The surface that the binder covered was built mostly from helices, with a few connecting loops, and it mixed aromatic and aliphatic side chains with charged ones. It belonged to an Arm DNA-binding domain-containing protein from Sphingobacteriaceae, possibly just one domain of it.

Here is the target: MATVSAKVYEHHKKADGTYNVKICVHHKRERKFIDTNHYVVRKQLTKDYKIKDSFVVEKVDRQLKEYRKVISELDDRLIDFTAESLRDFLRDKDEDIDFVKFCDNHIKRLRNDGRERSADNHRVIRNSLVDFFKRESFSINEYWLKNANNFHVWDYNLFWMSIRTNVAERLAAFYKS

And here is the starting minibinder, 63 residues in two helices: MSKEEEIEEIKSILRQQSQLLVRSEAKQKKFAKKNPGSAEAKAQKAVLDNIRKEIKELMDAAN

Predicted structure:
């Protein structure tokens, strides 16, 4: 079971007298921390270093709720995460993949490997999405958000197949060595 | 060092795909709720379930 909680530690006191509120990610009996943009002074803490300021508590609780939602959605996939990888996943939750850049890099790799037919197929998919979005740069999250009522799982599957091919080839090369 | 870096990069890619899949599954769930019993909703779920399986297989191979 993975859990998250807010922590403030006495020994992490900064020179200006403030303390960073940290999110403790507890998974597989290990603890990893996410620094937040929330800082408190000693007067905002109980004698046990718990946050007592109601405004800070509210903001931190919203952040915790978002992380708990993500953990819940991962469900049985949590077994594939270490504490460190789960902390990184939660910390980087807003990171977007530039889909066009990723496709262009993959197309270039396929052409360099002499796989021209595969590269052409991926270029068609890439161009179709560029035409749909009318932009040469967009994130995969932007695609899903704008098309919530017109979710195109088939396009996502084609995107996944490109990534799967790249990963499978890299793993095969890795194990040959 | 490049061997360890290669595997960690592969795992990072797979973790990012797991993030995108979770978000895609949430959207499919909303679609299925608005369209109960639809063949399209069932087909969407089958595709996403297969992607979930393939991510797990590749992650297992990387570990």
């Amino acid at each position: 079971m993975a859990t998250v909680s807010a922590k403030v530690y006495e020994h992490h006191k900064k020179a200006d007298g403030t303390y960073n509120v940290k999110i403790c990610v507890h998974h597989k009996r290990e603890r990893k921390f996410i620094d937040t943009n929330h800082y408190v002074v000693r007067k905002q803490l109980t004698k046990d270093y718990k946050i007592k300021d109601s405004f800070v508590v509210e903001k931190v609780d919203r952040q915790l709720k978002e992380y708990r939602k993500v953990i819940s959605e991962l469900d049985d996939r949590l077994i594939d995460f270490t504490a460190e990888s789960l902390r990184d996943f939660l910390r980087d939750k807003d990171e977007d993949i530039d889909f066009v850049k990723f496709c262009d890099n993959h197309i270039k790799r396929l052409r360099n490997d002499g796989r021209e037919r595969s590269a052409d197929n991926h270029r068609v998919i890439r161009n179709s999405l560029v035409d749909f979005f009318k932009r040469e740069s967009f994130s995969i999250n932007e695609y899903w958000l704008k098309n919530a009522n017109n979710f195109h799982v088939w396009d996502y599957n084609l995107f996944w197949m490109s990534i799967r091919t790249n990963v499978a080839e890299r793993l095969a090369a890795f194990y040959k060595s | 060092m490049s061997k360890e870096e290669e595997i960690e990069e592969i795992k990072s890619i797979l973790r990012q795909q797991s993030q995108l899949l979770v978000r895609s599954e949430a959207k499919q769930k909303k679609f299925a709720k608005k369209n109960p019993g639809s063949a399209e909703a069932k087909a969407q779920k089958a595709v996403l379930d297969n992607i979930r399986k393939e991510i797990k297989e590749l992650m297992d191979a990387a570990n």

However believable they look, the structures and binding effects that follow were all computed, not measured. Each design was made from the best one so far, which we will call the baseline, and compared with it. Substitutions are always in the binder.

## Design 1: Arg15→Lys

When Arg15→Lys was introduced in the first helix, the predicted complex was about as stable as before. The starting binder had no reliable placement on the target, and neither did this one, so there were no contacts to compare. One positive side chain had replaced another, and the starting sequence remained the baseline.

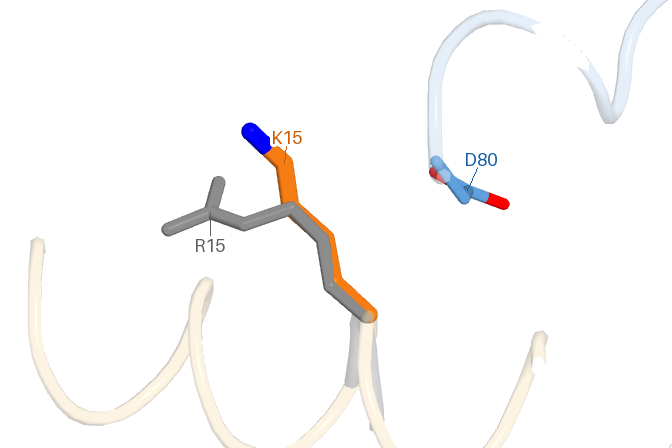
Arg15→Lys near the target's Asp80, with the old binder laid onto the new pose; the old side chain is gray, the new one orange and target residues blue. Only one of the repeated predictions is pictured each time, with dashes for its possible hydrogen bonds; the text goes by what most predictions agree on, which may be fewer bonds.

## Design 2: Lys3→Ala

Next came the Lys3→Ala variant, whose predicted binding was on par with the baseline's. Removing this long, charged side chain near the start of the first helix left the binder's position just as uncertain. The substitution was not kept.

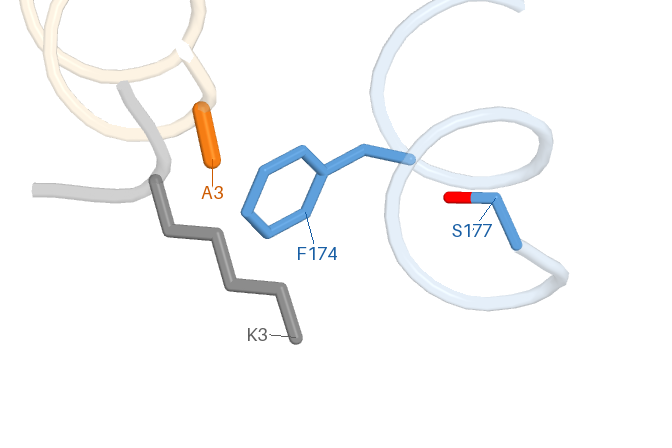
Lys3→Ala, shown with the target's Phe174 and Ser177.

## Design 3: Gln16→Phe

When you put Gln16→Phe into the binder, predicted affinity rose sharply. For the first time the binder had a well-defined place, with the new ring, midway along the first helix, lying against the target's Phe102 and His106. A flat, nonpolar ring can bury itself among other rings without giving up hydrogen bonds to water, so it probably supplied an anchor that glutamine could not. This became the baseline.

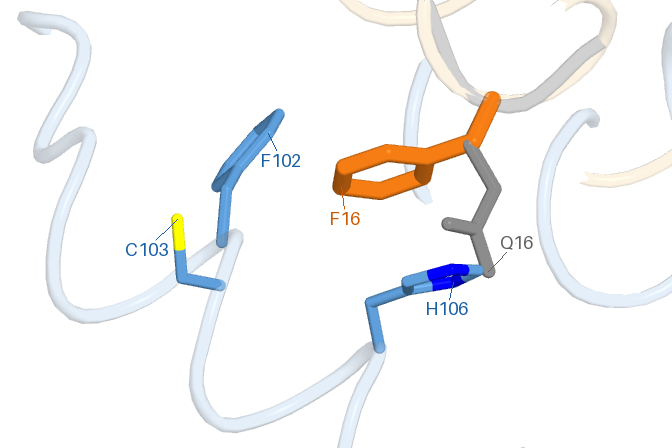
Gln16→Phe with the target's Phe102, Cys103 and His106, the old binder laid onto the new pose.

## Design 4: Glu6→Gln and Ala62→Leu

Glu6→Gln and Ala62→Leu, near opposite ends of the chain, together greatly weakened predicted binding. Glu6 had formed a salt bridge with the target's Arg170, while Ala62 had only grazed its Leu171 and Tyr175. Afterwards the binder could not be placed reliably. The lost charge or the added bulk could have been responsible, and both substitutions were dropped.

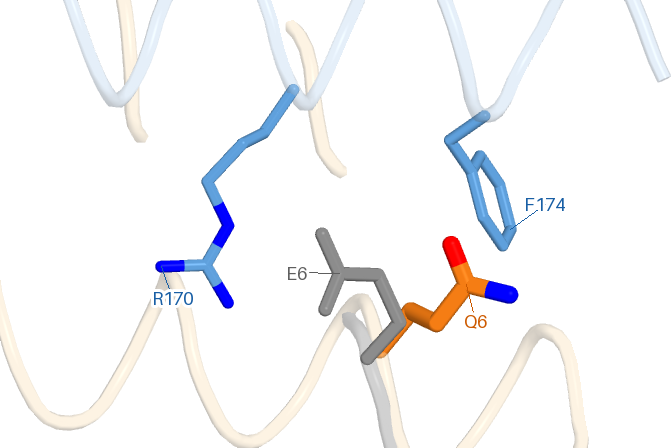
Glu6→Gln with the target's Arg170 and Phe174, the variant laid onto the earlier design's pose.

## Design 5: Glu9→Ala and Gln44→Phe

With Glu9→Ala and Gln44→Phe introduced, the modelled complex was weaker. Glu9 had made a salt bridge to the target's Arg115 and a hydrogen bond to its Ser118; alanine only brushed the target's Asn121 and Arg170. In the second helix, Phe44 kept glutamine's contact with the target's Val153 and also reached Trp144. Perhaps the lost polar bonds outweighed the extra packing, but neither change was tested alone. The baseline stood.

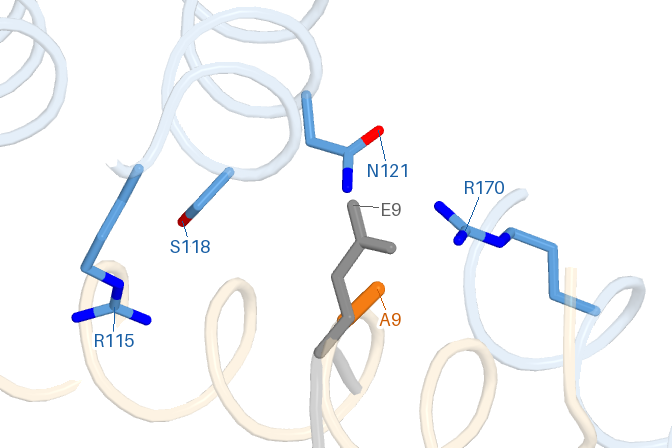
Glu9→Ala, shown with the target's Arg115, Ser118, Asn121 and Arg170.

## Design 6: Phe16→Glu and Gln19→Arg

The variant assessed here carried Phe16→Glu and Gln19→Arg, and its predicted binding was far weaker than the baseline's. Phe16 had rested against the target's Phe102 and His106, and Gln19 had touched its Phe81 and hydrogen-bonded to its Asp80 backbone. With both positions charged, the defined binding mode vanished. Losing the ring would fit what we saw in design 3, although arginine may have contributed. Neither was kept.

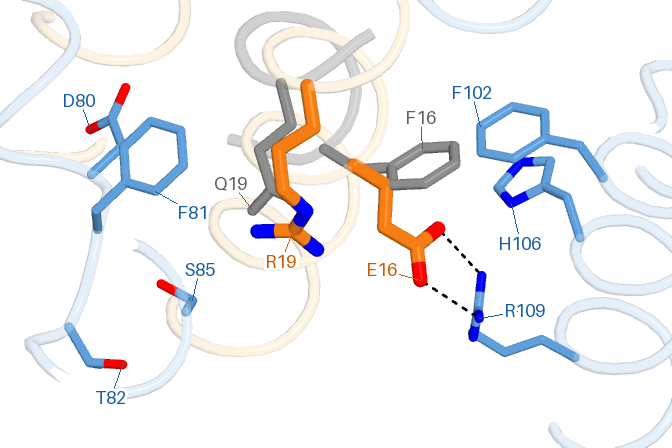
Phe16→Glu and Gln19→Arg amid target residues including Asp80, Phe81, Phe102 and His106.

## Design 7: Ile7→Trp and Ile13→Trp

When you put Ile7→Trp and Ile13→Trp into the first helix, computed affinity fell steeply. Ile7 had leaned on the target's Phe174, and Ile13 had lightly touched its His122, Ile163, Val167 and Arg170. The variant had no dependable placement. Light contact need not mean spare room, and one or both tryptophans may have been too large. The isoleucines stayed.

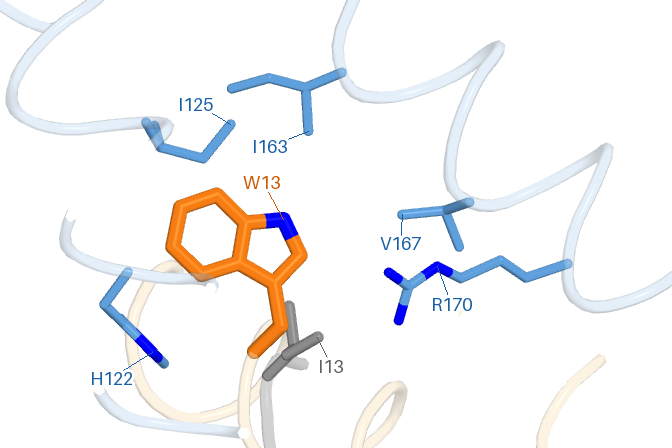
Ile13→Trp, shown with the target's His122, Ile125, Ile163, Val167 and Arg170.

## Design 8: Val22→Met

Val22→Met, further along that helix, weakened predicted binding. Valine had nestled against the target's Leu74, Arg77, Phe81 and Phe89, and methionine kept all but Leu74. The binder's Leu20 and Gln44 gained contacts, but its Ser18 lost one with the target's Asp80, and its Arg52 lost a salt bridge to Asp76. The longer side chain may have nudged the binder out of its seat. Valine was retained.

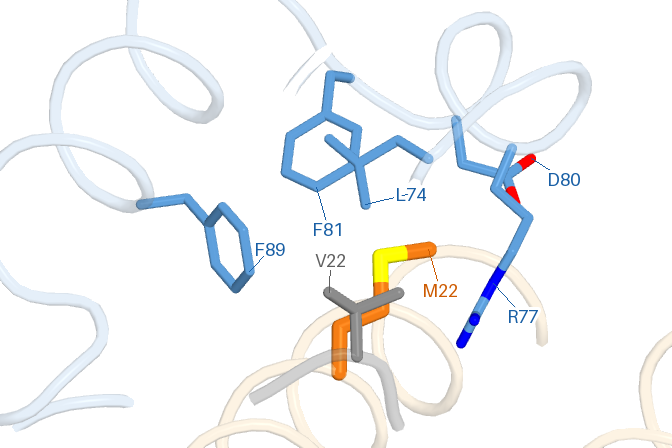
Val22→Met, shown with the target's Leu74, Arg77, Asp80, Phe81 and Phe89.

## Design 9: Leu21→Asn

Once Leu21→Asn was introduced, the predicted complex was tighter. Leucine had lain against the target's Tyr156, whereas asparagine only skimmed Tyr156 and Arg77, so the local contacts did not explain the gain. Elsewhere, the binder's Glu9 and Lys27 gained hydrogen bonds to the target's Asn121 and Asn141, respectively, though its Gln17 lost touch with Ile163. A smaller, polar residue may have let the helix settle differently. This was the new baseline.

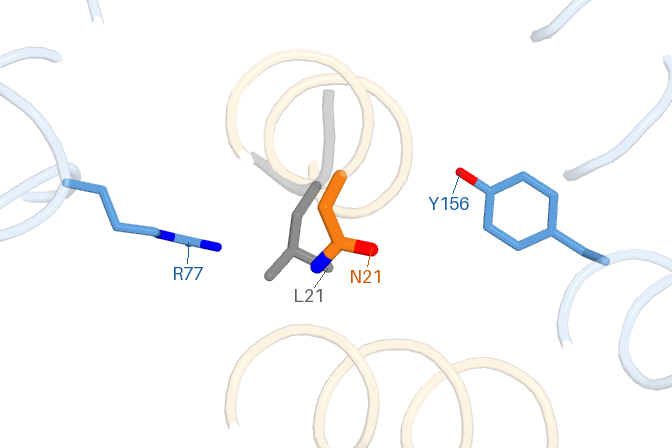
Leu21→Asn, shown with the target's Arg77 and Tyr156.

## Design 10: Arg23→Tyr

We then came to the Arg23→Tyr variant, which was predicted to bind more strongly than the baseline. Arginine had lain along the target's Phe89, Ile97 and Phe102. Tyrosine kept those contacts, added Asp92 and Lys93, and hydrogen-bonded to the Phe89 backbone. An uncharged ring with a polar tip plausibly suited this largely hydrophobic site better. The binder's Asn21 also gained a hydrogen bond to the target's Tyr156, and its Lys29 a salt bridge to Glu73. Tyrosine was carried forward.

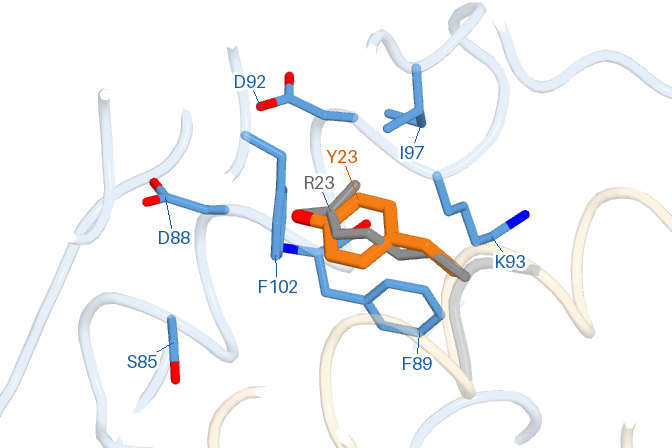
Arg23→Tyr among target residues including Phe89, Asp92, Lys93, Ile97 and Phe102.

## Design 11: Gln19→Ile and Val22→Ala

When you made Gln19→Ile and Val22→Ala together, predicted affinity rose. Ile19 kept the contact with the target's Phe81 but gave up the hydrogen bond to the Asp80 backbone. Of valine's partners, Ala22 kept only Phe89. Meanwhile the binder's Asn21 switched its hydrogen bond from the target's Tyr156 to Arg77, Gln17 regained the target's Ile163, and Ala26 met its Lys93.

Given the methionine result, a small residue at position 22 may have eased the fit, though the credit cannot be divided. Both substitutions joined the baseline.

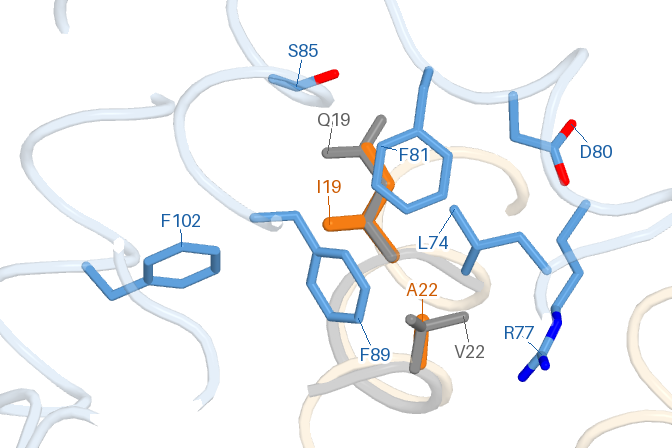
Val22→Ala and Gln19→Ile among target residues including Leu74, Arg77, Asp80, Phe81 and Phe89.

## Design 12: Ala43→Gln

Ala43→Gln, in the second helix, left predicted binding essentially as it was. Alanine had just reached the target's Trp154, and glutamine found no lasting partner, suggesting a position at the margin of the interface. The binder's Gln44 gained a hydrogen bond while its Leu48 and Ile51 each lost a contact. The baseline did not change.

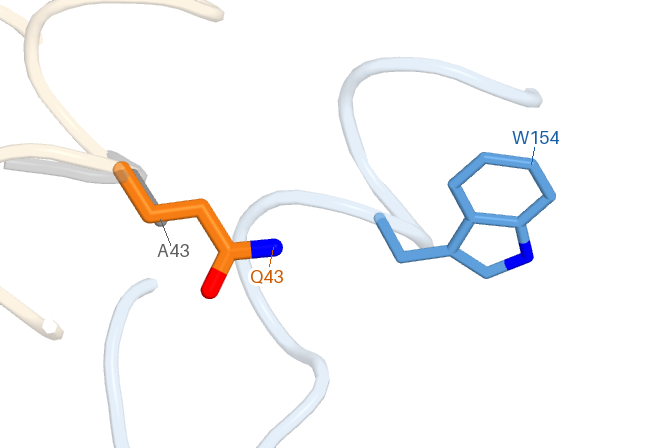
Ala43→Gln, shown with the target's Trp154.

## Design 13: Glu9→Asp and Tyr23→Lys

When Glu9→Asp and Tyr23→Lys were introduced, the modelled complex was much weaker. Asp9 kept the hydrogen bond to the target's Ser118, lost the one to Asn121 and gained a salt bridge to Arg170. Lys23 still touched the target's Phe89 and Ile97, but lost Lys93, Phe102 and the backbone hydrogen bond. Since tyrosine had also outperformed arginine, its removal is a likely cause, though the shorter acid may share the blame. Both were discarded.

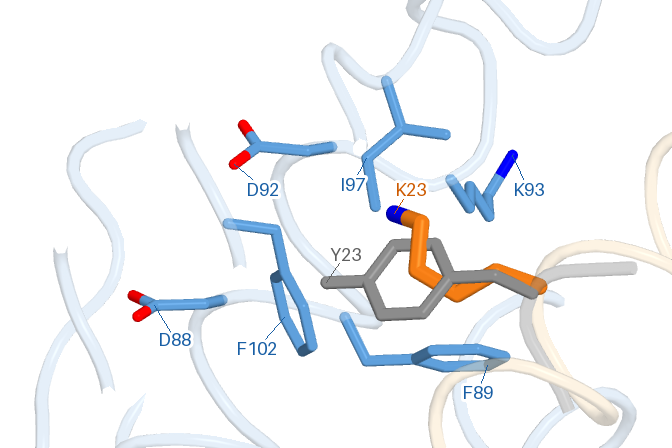
Tyr23→Lys, shown with the target's Asp88, Phe89, Asp92, Lys93, Ile97 and Phe102.

## Design 14: Lys56→Ile

For the Lys56→Ile variant, predicted binding was far below the baseline's. From the second helix, lysine had formed a salt bridge with the target's Asp76; isoleucine made no persistent contact. The binder's Lys27 also lost a hydrogen bond to the target's Asp94 backbone. The size of the drop from one substitution suggests that the charge pair helped hold the binder in place. Lysine stayed.

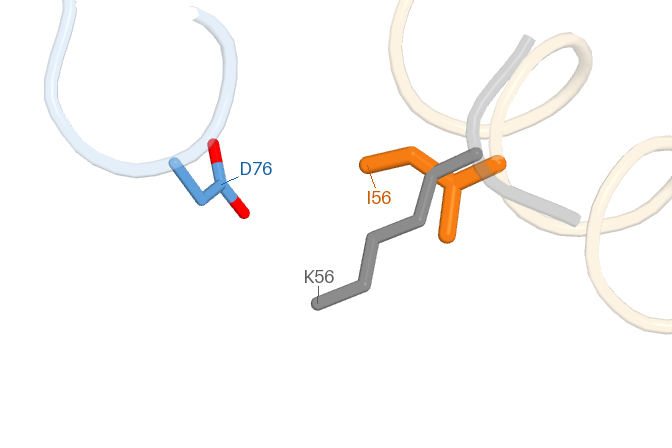
Lys56→Ile, shown with the target's Asp76.

## Design 15: Gln17→Phe

When you put Gln17→Phe into the first helix, expected affinity held about level. Glutamine had contacted the target's Trp160 and Ile163, and the ring added Ile125 and Phe159. However, the binder's Asn21 lost its hydrogen bond to the target's Arg77, and its Ile51 lost contact with Asn157. Gains and losses may have cancelled, and glutamine was kept.

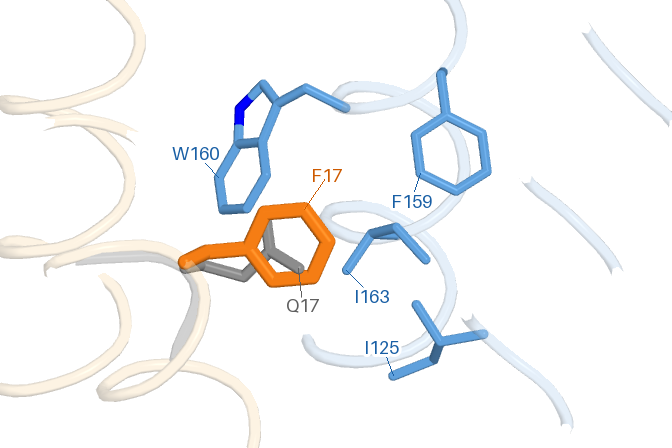
Gln17→Phe, shown with the target's Ile125, Phe159, Trp160 and Ile163.

## Design 16: Ala61→Tyr

Ala61→Tyr, near the end of the second helix, made little difference to predicted binding. Both residues hydrogen-bonded through their backbone to the target's Tyr175. The ring added packing against the target's Leu171 and Tyr175, while the binder's Ile51 lost touch with Asn157. Extra contact again brought no clear benefit, and alanine remained.

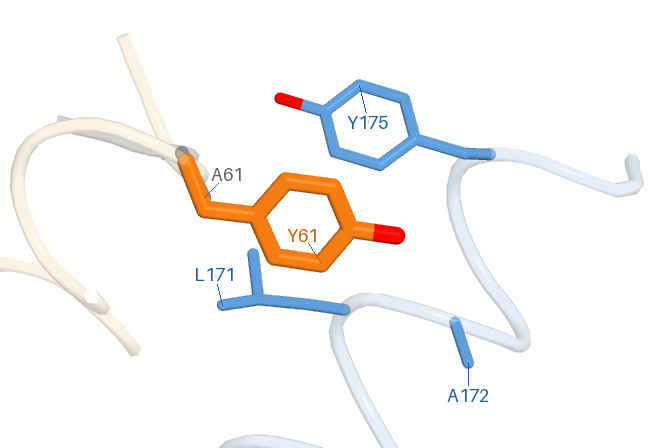
Ala61→Tyr, shown with the target's Leu171, Ala172 and Tyr175.

## What the target wanted

The best binder overall was design 11, carrying Gln16→Phe, Gln19→Ile, Leu21→Asn, Val22→Ala and Arg23→Tyr. It had a confidently modelled interface and was predicted to bind far better than the start.

Its sequence was: MSKEEEIEEIKSILRFQSILNAYSEAKQKKFAKKNPGSAEAKAQKAVLDNIRKEIKELMDAAN

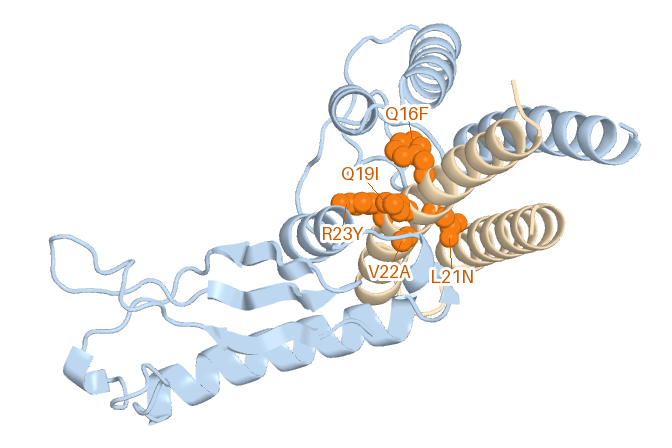
The final complex, with the target pale blue, the binder pale orange and side chains that differ from the start as orange spheres.

Above all, the predictions favored two aromatic anchors on the binder's first helix: phenylalanine at 16, against the target's Phe102 and His106, and tyrosine at 23, against its Phe89, Ile97 and Phe102. Between them they favored a small polar residue at 21 and, as a pair, isoleucine at 19 and alanine at 22.

On the second helix, they favored a positive side chain at 56, facing the target's Asp76. That helix also laid Val47, Leu48, Ile51, Ile55 and Leu58 along the target's surface from Val153 to Ala168, although these went untested. Glutamates at binder positions 6 and 9, facing the target's Arg170 and Ser118, looked worth keeping, with the caution that each was only changed alongside another residue.

The predictions argued against charge at either anchor, methionine at 22, tryptophans at 7 and 13 together, and giving up the salt bridge at 56. Larger side chains at 17, 43 and 61 were tolerated, but offered no predicted advantage.